# Designing a nanobody against a bacterial GIY-YIG domain-containing protein

Target sequence: MYFLYILRSIKNGMFYIGSTNNLERRIAEHNSNRSRYTKNKGPFELSYKEEYNTNSEAKKREYYLKSLKSKKVIEKLINGPIV

Starting nanobody: EVQLVESGGGVVQPGGSLRLSCAASGFTISLYGLYWYRQAAGIERELIASIYSDGSTAYVDSVKGRFTISRDNSENTMYLQMNSLRAEDTGLYYCAKNQLKRLDRRGRRYRVSNVWGQGTLVTVSS

All structures and changes in binding described here are computed, not measured.

## CDR3 and the target's strand and tail

Q: How does predicted affinity respond to the nanobody changes D54->E, L103->V, R105->K and R109->L? D54 grazes target E24, L103 rests on target Y48, and the backbones of L103 and R105 pair with target V83. R109 hydrogen-bonds to target Y48 and forms a salt bridge with target E50.

A: Predicted affinity falls sharply, and no reliable binding mode emerges. Losing the salt bridge may contribute, but the four changes cannot be separated.

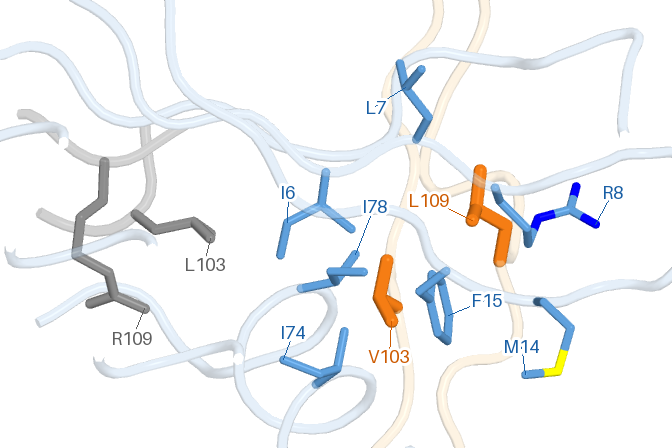
L103->V and R109->L overlaid on the earlier pose, with old side chains gray, new ones orange and target residues, including R8, F15 and I78, blue. Throughout, dashed lines are the polar contacts of just the one model drawn; the text goes by what most predictions agree on, which may be fewer bonds.

Q: Suppose the starting design carries D104->R, at a CDR3 position that just reaches the target's terminal V83. Is it a poorer binder?

A: No, it is predicted to be a better one, and it becomes the incumbent. R104 hydrogen-bonds to the backbone of target V83, while binder L103 gives up its own bond there and shifts from target Y48 to I82. A positive side chain plausibly suits the end of the target chain better than an acid.

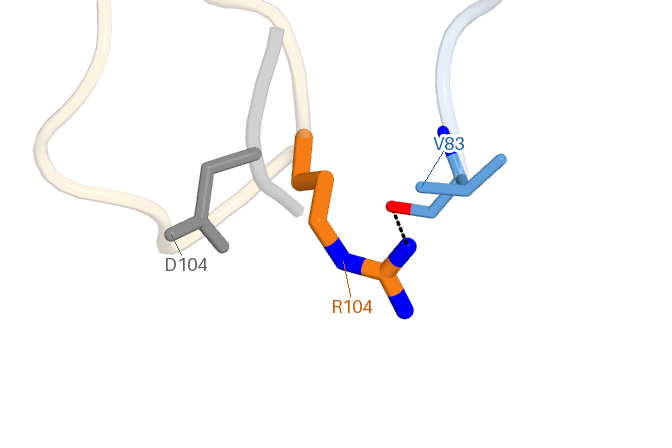
D104->R with target V83.

Q: Does binding rise after L31->A, T57->Q, L103->W and Y110->D? L31 has no lasting contact, T57 skims target S32, and L103 leans on target I82. Y110 lies across target K49 and E51, hydrogen-bonding to both.

A: No, predicted binding drops steeply, with no trustworthy pose. Aspartate at 110 would remove an aromatic surface and put negative charge near target E51, though the other changes may share the blame.

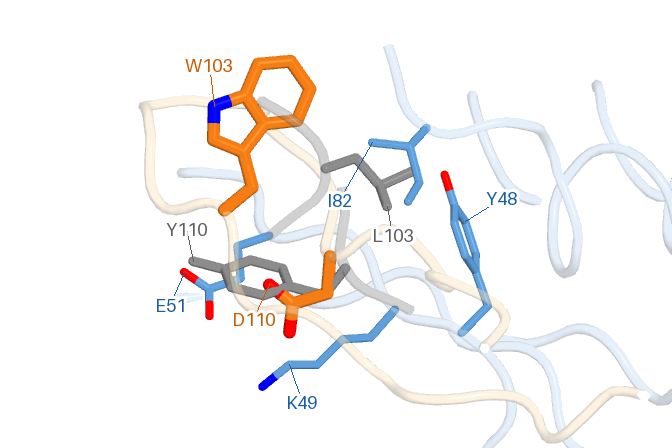
Y110->D and L103->W with target Y48, K49, E51 and I82.

## The target's helix and strand

Q: Would swapping the incumbent for a variant with L31->Y, Y52->F, D54->Y and V112->A improve our hit? L31 has no regular partner. In CDR2, Y52 covers E24, I27 and A28 of a target helix, and D54 brushes that E24. V112 sits on target L46 and S47, pairing backbones with the latter.

A: No, it is a predicted setback. Y31 grazes target E24, F52 trades that residue for target N31, and Y54 reaches target N22 and R25. A112 keeps the backbone bond but loses target L46. The new contacts may not repay the packing lost at 52 and 112.

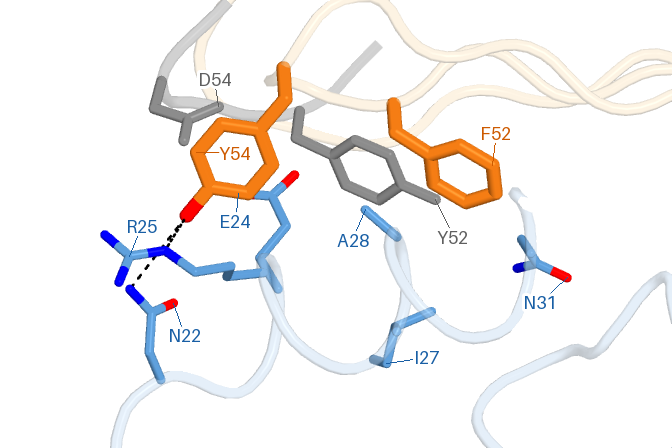
Y52->F and D54->Y with target N22, E24, R25, I27, A28 and N31.

Q: Does binding survive Y52->F, L103->A, Y110->F and R111->K intact? Y52 covers the target helix, L103 meets target I82, and Y110 spans target K49 and E51. R111 hydrogen-bonds to the backbone of target K76, L77, I78 and G80.

A: No, modelled binding weakens greatly, and the complex is too uncertain to read. Lysine probably cannot reproduce the spread of hydrogen bonds from arginine's broad guanidinium group, but this variant does not isolate that change.

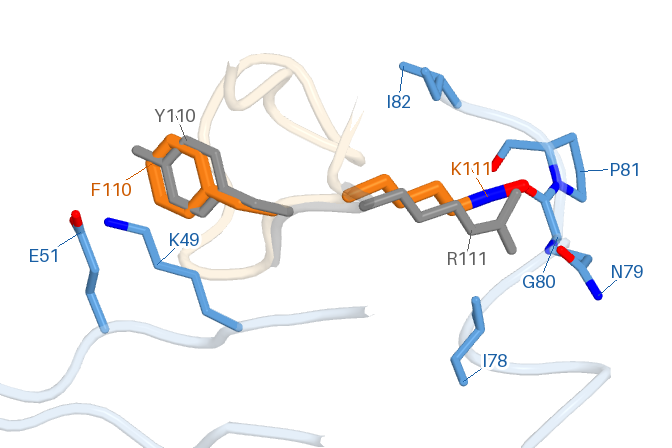
R111->K and Y110->F with target K49, E51 and I78 through I82.

Q: What happens to predicted affinity with S53->T, A58->T, L100->Y and K101->I? In CDR2, S53 hydrogen-bonds to target E24 and A58 touches target N31. In CDR3, L100 rests on target K49, while K101 has no stable contact.

A: Predicted affinity rises, and all four changes carry forward. T53 keeps its bonds and adds packing against target E24, while T58 spreads over target A28, N31 and S32. Y100 adds target L46, I101 meets target I82, and the binder's framework E44 gains a salt bridge to target R8. Slightly larger side chains at 53, 58 and 100 may fill spare room, though none earns the credit alone.

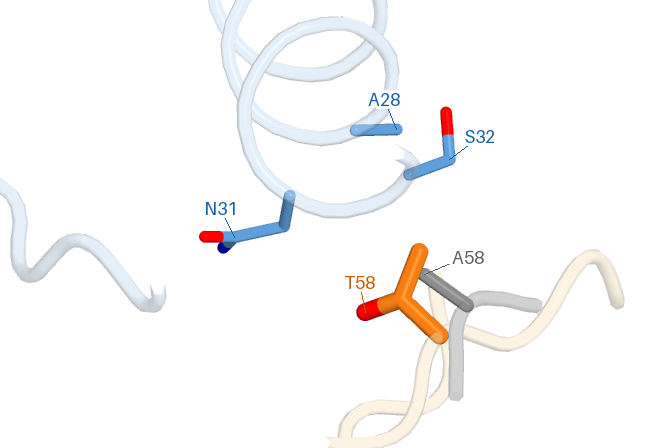
A58->T with target A28, N31 and S32.

Q: Would T58->D, R109->N, Y110->N and R111->F make this a poorer binder? T58 sits on the target helix, R109 pairs with target E50, Y110 covers target K49 and E51, and R111 grips the target backbone around I78.

A: Yes, a far poorer one by prediction, with no dependable placement on the target. A likely cause is that consecutive CDR3 residues lose the chemistry behind their contacts all at once.

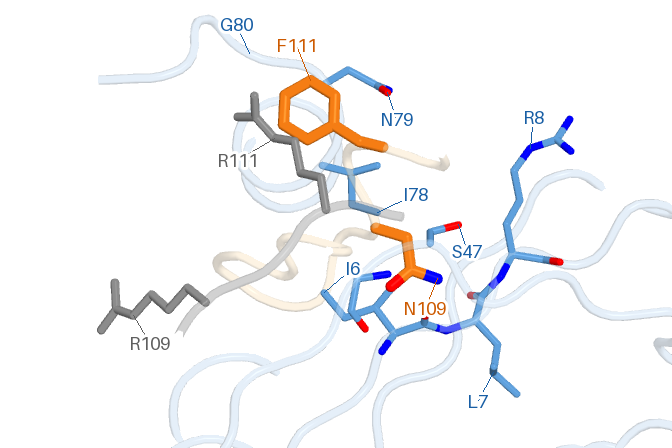
R111->F and R109->N overlaid on the earlier pose, with target residues including S47, Y48, I78 and N79.

## CDR1, CDR3 and their neighbors

Q: Does binding increase after G33->P, where the CDR1 glycine lightly touches target E24?

A: No, predicted binding stays about flat, and the incumbent stands. Proline presses against target E24, but the salt bridge from binder E44 to target R8 disappears. The two effects may cancel.

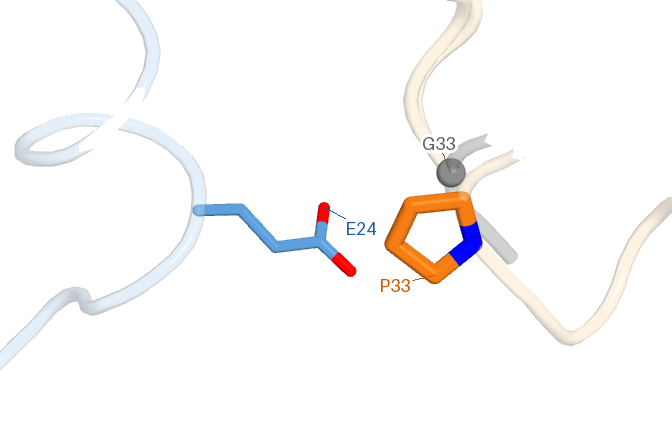
G33->P with target E24.

Q: Would a variant with T58->S, N98->S, R109->G and Y110->D improve on the incumbent? T58 contacts the target helix, N98 skims target L46, and R109 and Y110 line the target strand from Y48 to E51.

A: No, the prediction is a major setback, with no credible pose. Glycine would remove the salt bridge and loosen the backbone, and aspartate again lands near an acidic stretch of the target. Either could disrupt the strand pairing.

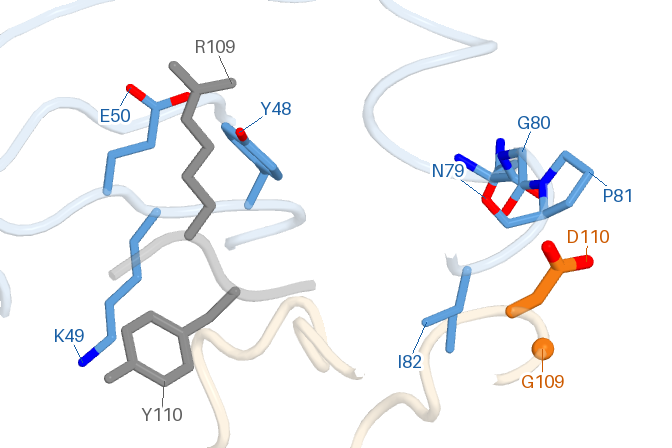
R109->G and Y110->D overlaid on the earlier pose, with target residues including Y48, K49 and E50.

Q: Does binding withstand R102->P, where the CDR3 arginine makes only glancing contact with target I82?

A: Yes, predicted binding is essentially intact, though the change is not adopted. Proline makes the same faint contact, suggesting that the arginine contributes little.

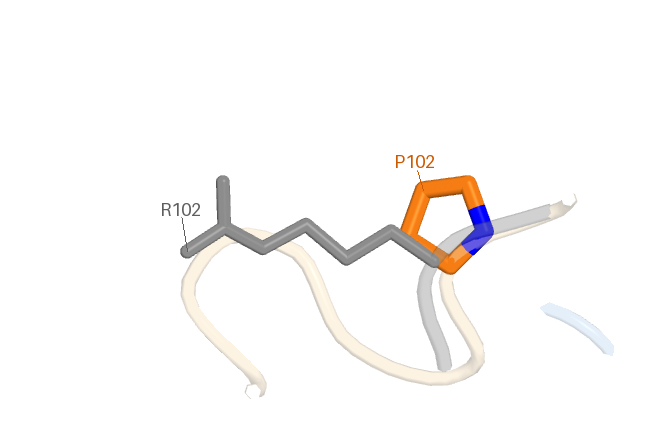
R102->P, with no target residue near enough to draw.

Q: Where does predicted affinity go with Y32->N, G33->P, Q99->V and R102->P together? Y32 and G33 graze target E24, Q99 has no consistent partner, and R102 brushes target I82.

A: Predicted affinity rises, making this the incumbent. P33 settles against target E24, while N32, V99 and P102 make no lasting contact. Neither proline helps alone, and the contacts do not explain the gain. An effect on loop shape is one possibility.

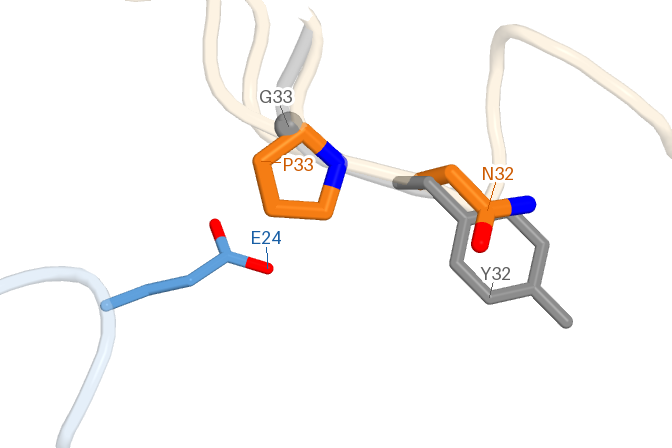
G33->P and Y32->N with target E24.

## Around target L46, K49 and I78

Q: Suppose Y100->W replaces the tyrosine lying on target L46 and K49. Does the binder become poorer?

A: Yes, it is predicted to be poorer. W100 keeps both contacts and reaches target L23, but binder R111 loses its bonds to target K76 and L77. Binder L103 also trades packing on target I82 for a backbone bond to V83. The larger ring may nudge CDR3 out of place.

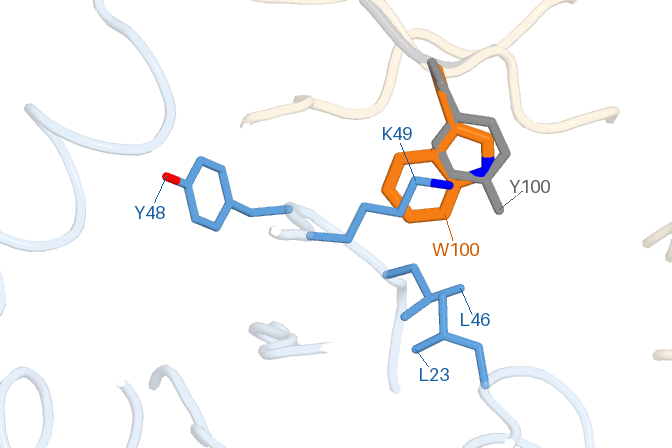
Y100->W with target L23, L46, Y48 and K49.

Q: Does binding strengthen after T58->S, N98->L, Y100->D and R111->K? T58 touches target A28 and N31, N98 grazes target L46, Y100 covers target L46 and K49, and R111 bonds to the target backbone around I78.

A: No, computed binding falls. D100 gains a salt bridge to target K49 but leaves target L46, which L98 still only skims. S58 and K111 retain just faint contacts, and the arginine's hydrogen bonds are gone. These losses probably outweigh the new charge pair.

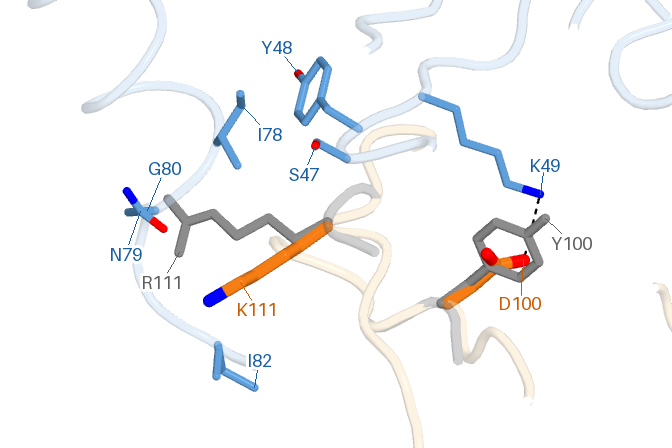
R111->K and Y100->D with target residues including K49, I78, N79 and G80.

Q: Would trading the incumbent for a variant with Y100->T, R108->K, Y110->F and R111->Y be an improvement? Y100 rests on target L46 and K49, R108 and Y110 pair backbones with target E51 and K49 respectively, and R111 holds the target backbone around I78.

A: No, it is a large predicted setback. K108 and F110 preserve their predecessors' contacts, while T100 loses target L46. Y111 lies against target Y48, I78 and G80, but bonds to target P81 in place of the arginine's partners. That makes 111 and 100 the likelier culprits.

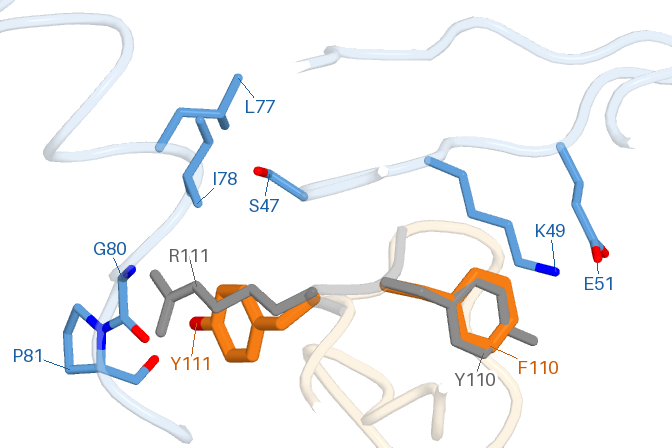
R111->Y and Y110->F with target residues including K49, E51, I78 and P81.

Q: Does binding come through V112->W unharmed? The valine nestles against target L46, S47 and Y48 and pairs backbones with S47.

A: No, predicted binding weakens severely. W112 keeps the backbone bond, but its packing shifts from target Y48 to E45, and neighboring binder R111 loses its bonds to target K76, L77 and I78. Tryptophan seems too bulky to fit without dislodging the arginine.

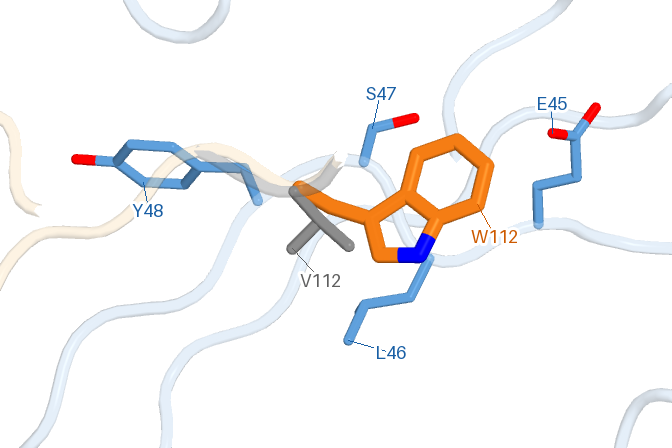
V112->W with target E45, L46, S47 and Y48.

## The helix face and the tail

Q: What does Y52->L do to predicted affinity, given that this CDR2 tyrosine lies on target E24 and A28?

A: Predicted affinity falls a long way. Leucine touches the same residues, but binder T58 loses target N31, binder Y100 loses target L46, and binder R111 loses its bond to target K76. Despite some added packing by binder I101 and L103, the nanobody may sit less well without the broad ring.

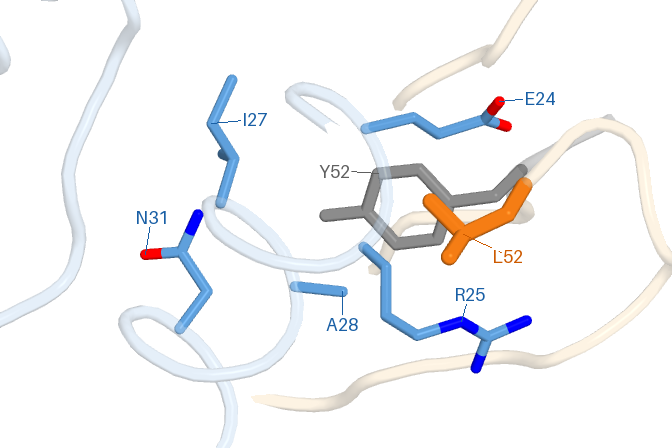
Y52->L with target E24, R25, I27, A28 and N31.

Q: With L103->W replacing the leucine that rests on target I82, would the nanobody be a poorer binder?

A: Yes, the prediction is a poorer one. W103 spreads over target Y48, L77, G80 and P81 and hydrogen-bonds to the L77 backbone. Meanwhile, binder R111 loses its bonds to target K76, L77 and G80. The tryptophan appears to compete for the arginine's site.

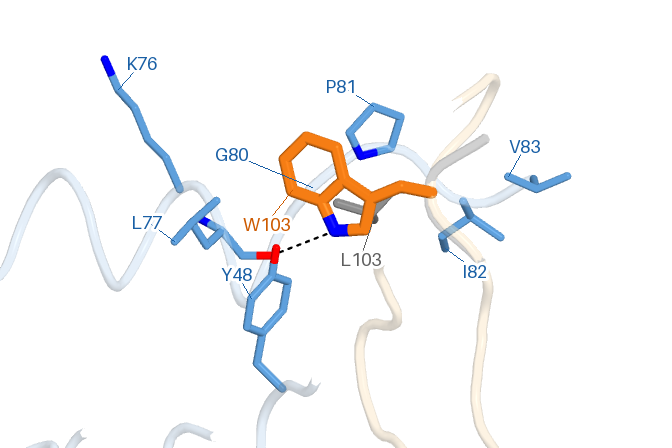
L103->W with target residues including Y48, L77, G80, P81 and I82.

## The whole interface

The best design combines Y32->N, G33->P, S53->T, A58->T, Q99->V, L100->Y, K101->I, R102->P and D104->R. It is predicted to bind far better than the start, with a confidently modelled interface.

Final nanobody: EVQLVESGGGVVQPGGSLRLSCAASGFTISLNPLYWYRQAAGIERELIASIYTDGSTTYVDSVKGRFTISRDNSENTMYLQMNSLRAEDTGLYYCAKNVYIPLRRRGRRYRVSNVWGQGTLVTVSS

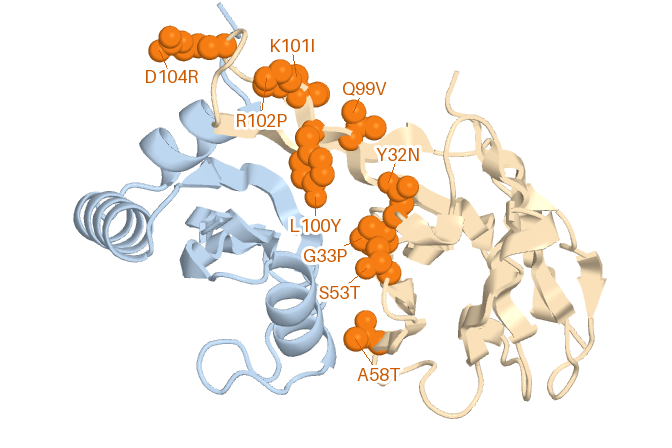
The final complex, with the target pale blue, the binder pale orange and side chains that differ from the start as orange spheres.

The predictions favor a CDR3 whose residues 108, 110 and 112 pair backbones with target E51, K49 and S47. Along that stretch, they favor R109 beside target E50, an aromatic ring at 110 and a compact valine at 112. Arginine at 111 appears central, bonding to the backbone where the target's last helix ends. It is never changed alone, but every single change that lowers predicted affinity also strips away part of its bonding.

Against the target helix from E24 to N31, the favored binder has tyrosine at 52, flanked by threonines at 53 and 58 and proline at 33. Tyrosine at 100 spans target L46 and K49, and leucine at 103 meets target I82. At 104, near the target's tail, arginine is preferred to aspartate. The binder's framework Y37, L47 and V60 cover target E45 and P43, though alternatives there are untested.

The predictions argue against tryptophan at 100, 103 or 112 and leucine at 52. Less directly, they also argue against an acid at 110 and against replacing binder R109 or R111. They favor modest added packing that leaves the strand pairing and the hydrogen bonds of R111 in place.